User: A loop glutamate sits between a helix and a strand in my target, an FkbM family methyltransferase from Eubacteriales. How does this nanobody meet that site?

Target: MCDDGEIVVPVATIDEIVEKENPKVTMIKMDIEGSELEALKGAKKTIQRNKPKLAICIYHKPEDMLEIPLYIKSLVPEYKLYVRHHSNSNVETVLYAVRP

Starting nanobody: QVQLQESGGGLVQAGGSLRLSCAASGSISSFDEMGWYRQAPGKQRELVAVIRGGSTKYADSVKGRFTISRDNAKNTVYLQMDSLRPEDTAVYYCNAEREGFITMEYWGQGTQVTVSS

Computed backbone of the complex, before any changes:
């Protein structure tokens, strides 16, 4: 699920990509080596409008375990958040957000 | 900009057949999943059929009567509808989905299918 070697770091923000193509965004996955919170800030409009499912790696920085869930809830207060420890590595932790 | 254009709808007698087509155009040349949904007046939109790779899935109400297929070279999905019934009357919508770090979903504007008894 969280795959450090396969994530493509976007050149543009998610909001910029979505504005260009005008799709409905149903899921966002992030594993970008500690840039997850900044990428989420670049997806603010998309998250608020589409309320997609989120799968965000939160183990790259110690502060991410707190700051990322708080930011996500500030955008969509009704999200239900789940934390799962995946993978055969010691610390890989993914935050999932879904609408009830 | 990605656009989905349905065609092939119309009026048909019960027991008859129609073939719907949905051509995708724009900057995206491939999708992970394409499918058909329908909405009858006063009802919620419901799944009819989806195709992903070589795998298909159908609503129970259409199994054995409808067949979804896809031509990747033309970026087109088809719905062959046989043994049509009045309850199949609905607006049929094409749907396409592209997966990546974000999952993007696109809808057509719909085509009317009316099955008279």
């Amino acid at each position: 699920m969280c795959d450090d070697g396969e994530i493509v770091v976007p050149v543009a923000t998610i909001d910029e990509i979505v504005e260009k193509e005008n799709p409905k965004v149903t899921m966002i996955k992030m594993d970008i080596e500690g840039s997850e919170l900044e990428a989420l800030k670049g997806a603010k409009k998309t998250i608020q409008r589409n309320k997609p499912k989120l799968a965000i790696c939160i183990y790259h920085k110690p502060e991410d375990m707190l700051e990322i869930p708080l930011y996500i809830k500030s955008l969509v207060p009704e999200y239900k958040l789940y934390v799962r420890h995946h993978s055969n590595s010691n610390v890989e932790t993914v935050l999932y957000a879904v609408r009830p | 900009q990605v656009q989905l254009q349905e065609s092939g709808g119309g009026l048909v007698q019960a027991g008859g057949s129609l073939r719907l087509s949905c051509a995708a155009s724009g900057s995206i040349s491939s999708f992970d999943e394409m499918g058909w949904y329908r909405q009858a007046p006063g009802k919620q939109r419901e799944l009819v059929a989806v195709i992903r790779g070589g795998s298909t899935k159908y609503a129970d109400s259409v199994k054995g009567r409808f067949t979804i297929s896809r031509d990747n070279a033309k970026n087109t999905v088809y719905l062959q509808m046989d043994s049509l019934r009045p309850e199949d009357t609905a607006v049929y919508y094409c749907n396409a989905e592209r997966e990546g770090f974000i999952t993007m979903e696109y809808w057509g504007q719909g085509t009317q299918v009316t099955v008279s008894s």

Reply: The structures and effects described here come from computation, so they are plausible but untested. Numbering is sequential along each chain, not by an antibody scheme.

That glutamate, target E21, forms a salt bridge with binder R98 and a hydrogen bond with binder Y106, both in the CDR3 loop. The backbone of binder F101, T103 and E105 pairs with the target strand from K24 to K29. Binder F101 and I102 lean against I14 in the target helix, while binder M104 and Y106 cover target P23.

User: What happens with I28->T/F101->T, in the binder's CDR1 and CDR3?

Reply: The modelled interface deteriorates, so the starting design remains the running best. Binder I28 has no lasting contact to lose, whereas F101 lies against target I14. Threonine probably covers that hydrophobic spot poorly, but the candidate has no reliable placement to confirm it.

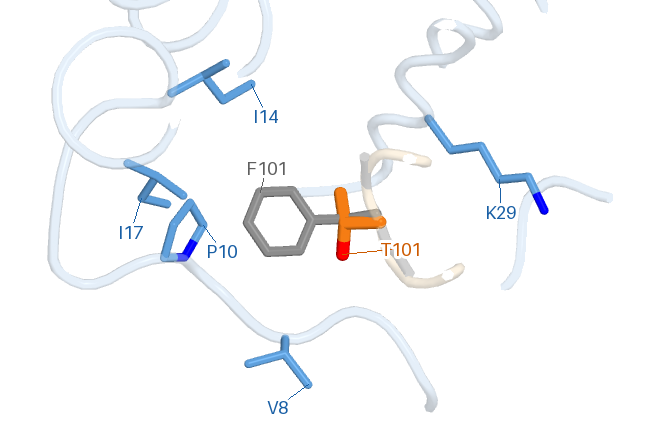
Binder F101->T is overlaid on the earlier pose near target I14, I17 and K29, with the old side chain gray, the new one orange and target residues blue. Each close-up shows one of several predicted models, with close polar atoms joined by dashes; the text counts only contacts that most of the models share.

User: And I28->R/Y106->L?

Reply: This pair is computed to be unfavorable and is dropped. The binding position becomes uncertain. Leucine cannot supply tyrosine's hydrogen bond to target E21 or its ring against P23, a plausible cost, though the arginine may contribute.

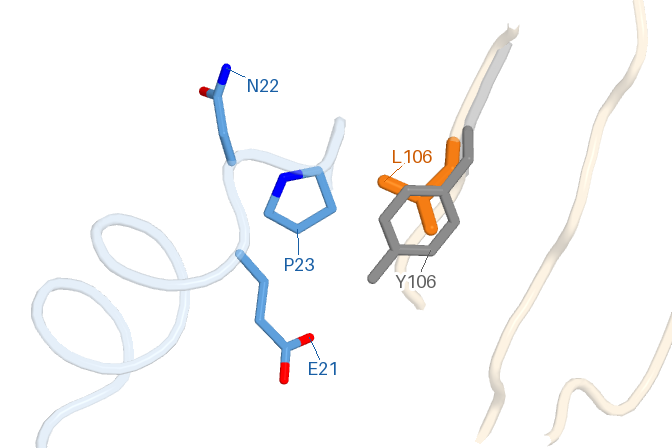
Binder Y106->L is shown beside target E21, N22 and P23.

User: How does I28->L/F101->M/M104->E fare?

Reply: The modelled interface improves, and all three replacements enter the running best. Binder M101, flexible and hydrophobic, retains the contact with target I14 and the backbone bond to K29. Binder E104 still rests against target P23, and binder L28 makes no lasting contact. These unchanged contacts do not explain the gain.

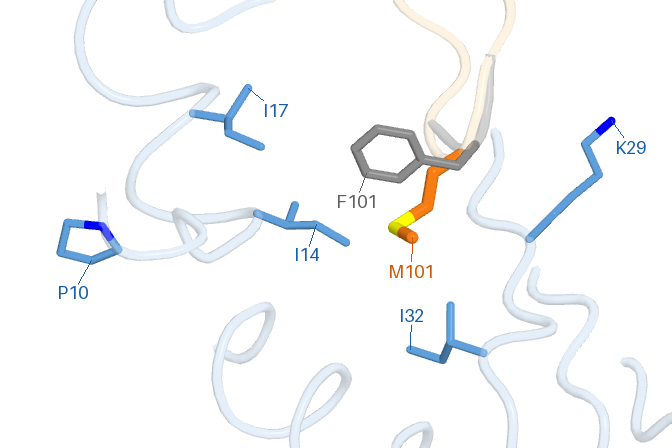
Binder F101->M appears with target P10, I14, I17, K29 and I32.

User: What about I102->T/T103->R, in the middle of CDR3?

Reply: The modelled interaction gets weaker, so neither is kept. Binder I102 nestles among target I14, V25 and I28, but the smaller, more polar threonine no longer reaches I28. Binder R103 preserves the backbone bonds to target T26 and M27 and the packing against M27. That points toward lost hydrophobic contact at 102, without clearing the arginine.

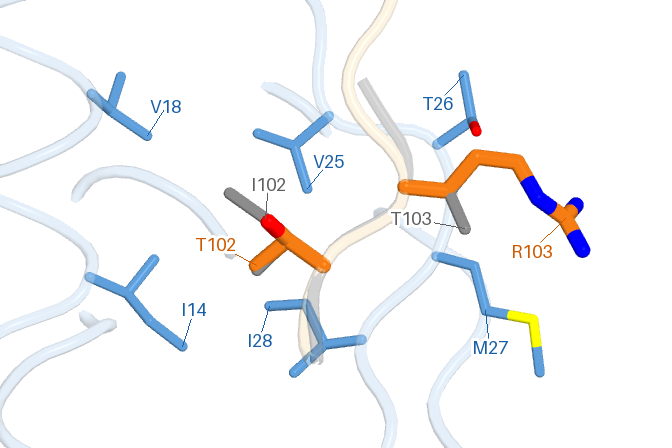
Binder I102->T/T103->R is drawn with target I14, V25, T26, M27 and I28.

User: What does G100->P/E105->A/Y106->F do?

Reply: The modelled interface deteriorates sharply, and the running best stands. Beforehand, binder G100 grazes target K29, E105 lies against target K24 and T26, and Y106 meets P23. Afterward, no dependable arrangement emerges. Proline may distort the approach to the strand and alanine gives up side-chain packing, but their effects cannot be separated.

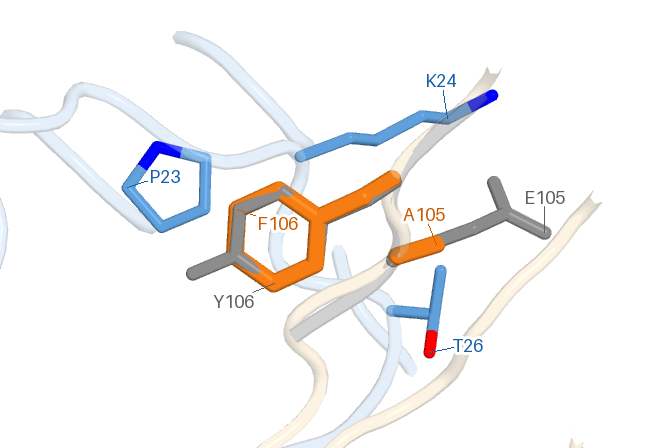
Binder E105->A/Y106->F is overlaid on the earlier pose by target P23, K24 and T26.

User: And I102->P/E105->Q?

Reply: That candidate is computed to be strongly unfavorable and is discarded, its placement unresolved. Proline removes the isoleucine that fits target I14, V25 and I28, and probably disrupts the extended backbone needed for strand pairing. Glutamine could in principle keep binder E105's backbone bond to target K24, making proline the likelier cause.

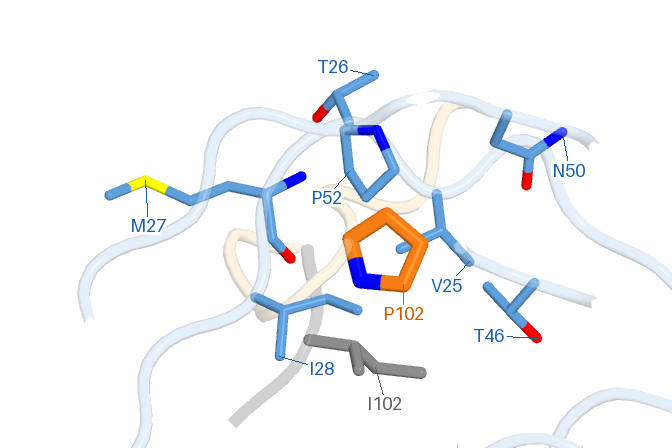
Binder I102->P is superimposed on the earlier pose near target V25, T26, M27 and I28.

User: What comes of S27->A/Y106->F, in CDR1 and CDR3?

Reply: The modelled interaction gets stronger, giving a new running best. Binder A27, like the serine, only brushes target E21. Binder Y106 by now contacts just target P23, whereas F106 lies against E21 too. Hydrogen bonds also appear elsewhere, linking the backbones of binder Q1 and V2 to target K20 and E21 respectively, and the backbone of binder L28 to E21. The nanobody seems to settle closer to this loop, though neither replacement can take sole credit.

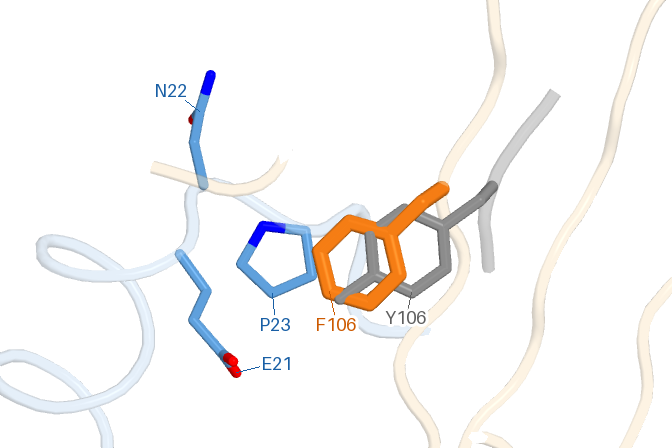
Binder Y106->F is shown with target E21, N22 and P23.

User: How about A27->L/E104->W?

Reply: The modelled interaction gets much weaker, and both are rejected. Binder A27 skims target E21, while E104 touches P23 and sits near E21's like charge. Removing that repulsion might seem helpful, yet the candidate cannot be placed with confidence. Either larger side chain may crowd the target loop.

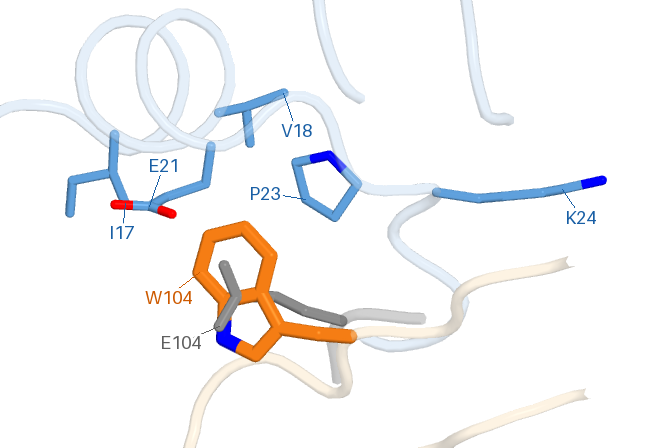
Binder E104->W appears among target I17, V18, E21, P23 and K24.

User: What is predicted for T103->Y/F106->N?

Reply: The modelled interface deteriorates greatly, leaving the running best unchanged. Binder T103 pairs with the backbone of target T26 and M27, and F106 covers E21 and P23, but the new contacts are uncertain. Small, polar asparagine probably cannot replace the ring, and tyrosine may fit beside M27 less well than compact threonine.

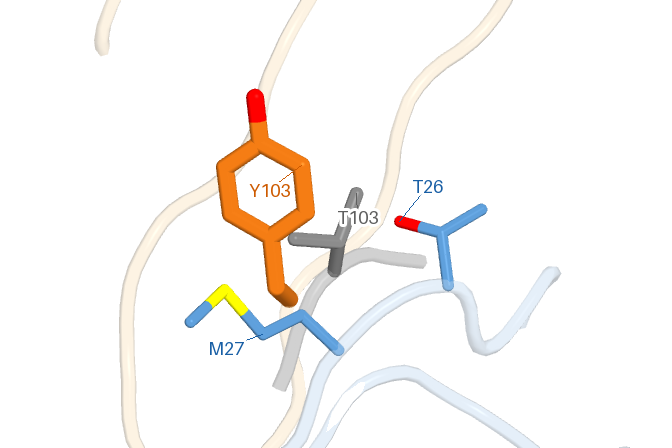
Binder T103->Y is drawn beside target T26 and M27.

User: And S29->A/E33->R, both in CDR1?

Reply: Together they are computed to be favorable, and both carry forward. Binder position 29 only grazes target E21 before and after, and position 33 has no persistent contact with either charge. The contacts offer no explanation, so the effect may be indirect.

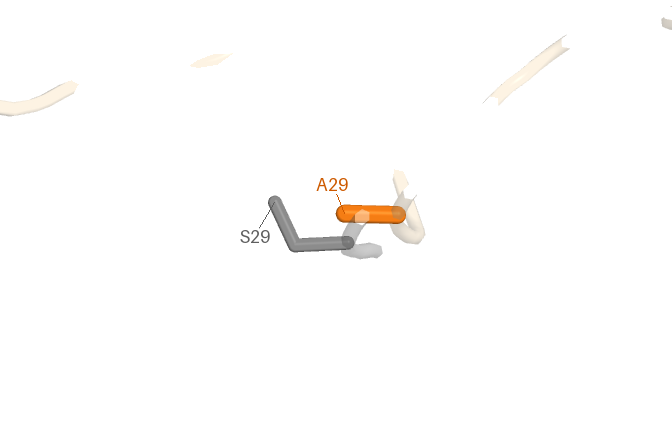
Binder S29->A is shown with no target residue near enough to draw.

User: What happens with G26->K/F106->L?

Reply: The modelled interaction gets far weaker, so the pair is set aside. Binder G26 lies at the fringe of target E21 and F106 rests on E21 and P23, while the candidate finds no clear position. Both candidates with leucine at 106 lose, suggesting that a flat ring matters beyond hydrophobicity, although each carries another replacement.

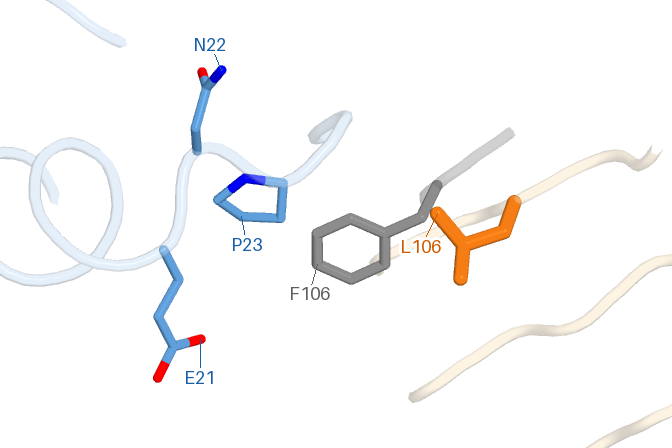
Binder F106->L appears next to target E21, N22 and P23.

User: How does L28->E/F106->W fare?

Reply: The modelled interface improves, and this becomes the running best. Binder E28 keeps leucine's contacts with target K20 and E21 and adds a salt bridge to K20, despite approaching E21's negative charge. Binder W106 still covers E21 and P23, and its ring NH allows a hydrogen bond to the E21 backbone. Either new bond could account for the gain.

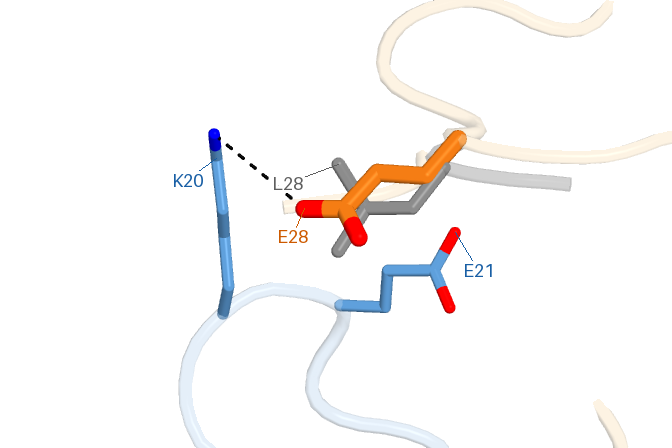
Binder L28->E is drawn with target K20 and E21.

User: What about R98->G/I102->S?

Reply: It is computed to be highly unfavorable and is not adopted. Glycine cannot make binder R98's salt bridge to target E21, and serine offers little to hydrophobic target I14, V25 and I28. No trustworthy complex emerges, plausibly because both anchors go together.

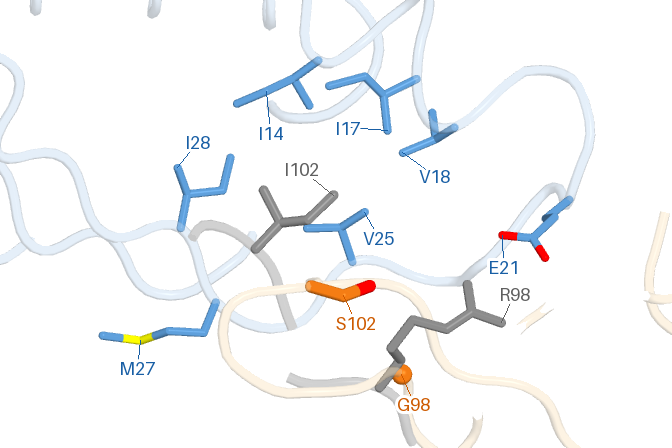
Binder R98->G/I102->S is overlaid on the earlier pose near target I14, E21, V25 and I28.

User: And R98->S/T103->Y?

Reply: Here the modelled interface deteriorates severely, and the running best holds. Serine lacks the charge and reach to bridge to target E21, and tyrosine adds bulk where binder T103 meets target M27. With the binding position unresolved, either could be responsible.

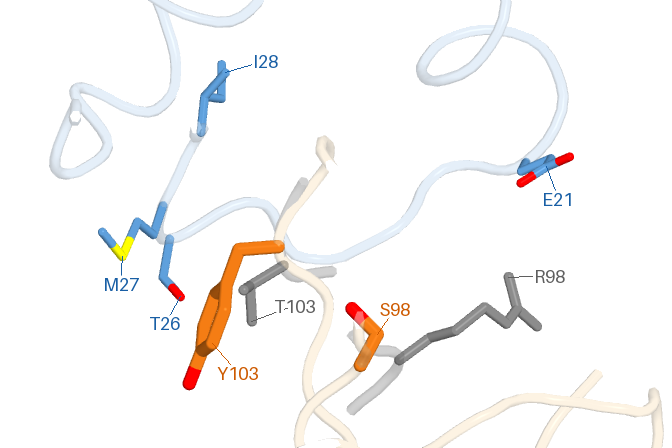
Binder R98->S/T103->Y is shown with target E21, T26, M27 and I28.

User: What does G26->P/E105->D do?

Reply: The modelled interaction gets weaker, so neither carries forward. The shorter binder D105 keeps the backbone bond to target K24 but trades packing against T26 for a hydrogen bond. Binder P26 loses glycine's faint contact with target E21, and binder E28 loses its packing against K20 and its backbone bond to E21. Proline may shift CDR1, at a cost apparently outweighing both the eased repulsion with E21 and a new hydrogen bond from binder Q1 to target E19's backbone.

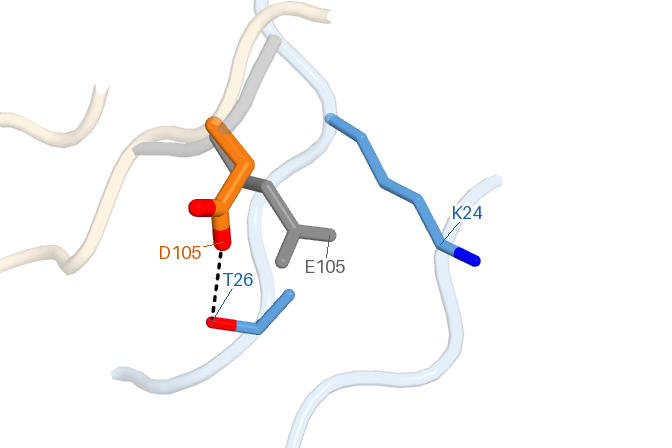
Binder E105->D appears beside target K24 and T26.

User: What comes of R98->W/I102->P/W106->F?

Reply: The combination is computed to be very unfavorable and is dropped, with no credible placement. It removes the side chains that form the salt bridge to target E21, fit against target I14, V25 and I28, and bond to E21's backbone. Phenylalanine at 106 serves in earlier running bests, so the other replacements are likelier causes.

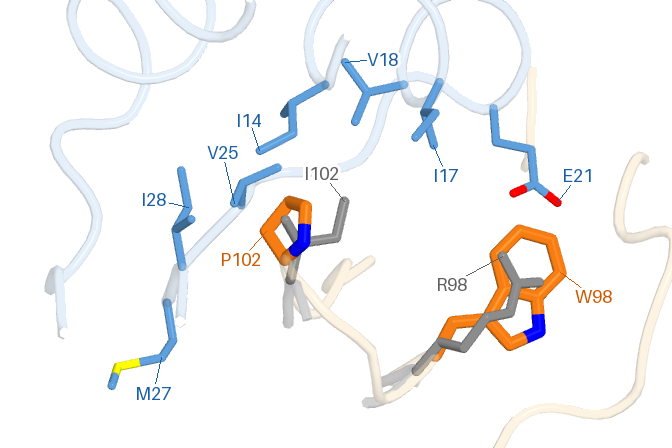
Binder R98->W/I102->P is superimposed on the earlier pose near target I14, E21, V25 and I28.

User: Which design is best overall?

Reply: The one reached with L28->E/F106->W, whose modelled interaction is far stronger than the starting design's. In all, it carries S27->A/I28->E/S29->A/E33->R/F101->M/M104->E/Y106->W, and its interface is predicted with confidence.

Final nanobody: QVQLQESGGGLVQAGGSLRLSCAASGAEASFDRMGWYRQAPGKQRELVAVIRGGSTKYADSVKGRFTISRDNAKNTVYLQMDSLRPEDTAVYYCNAEREGMITEEWWGQGTQVTVSS

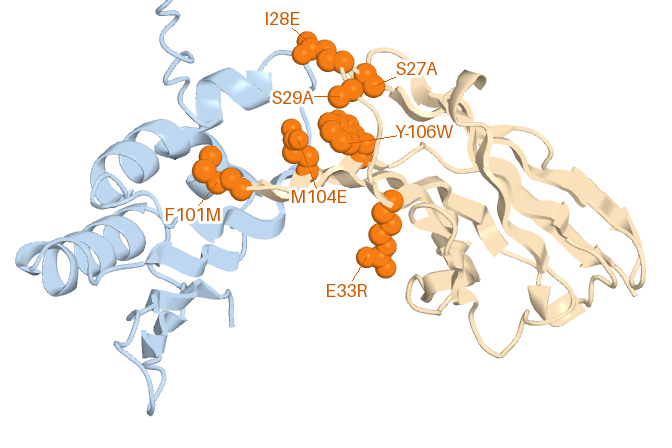
The whole final complex shows the target in pale blue and the binder in pale orange, with side chains that differ from the start as orange spheres.

User: So what does this target want from a binder?

Reply: The predictions favor an extended CDR3 whose backbone at 101, 103 and 105 pairs with the target strand. Along it, they favor hydrophobic methionine at 101 against target I14, isoleucine at 102 against target I14, V25 and I28, compact threonine at 103 and glutamate at 105.

Around target E21, they favor arginine at binder 98 for the salt bridge and an aromatic ring at 106 that also covers P23, with tryptophan adding a hydrogen bond. Binder E28 complements target K20, and the binder's N-terminal backbone bonds to the same loop.

They disfavor losing binder R98 or the ring at 106, small polar residues at 101 or 102, proline at 26, 100 or 102, and large side chains at 26, 27 or 103, as well as tryptophan at 104. Because every candidate combines replacements, these single-position preferences remain inferences.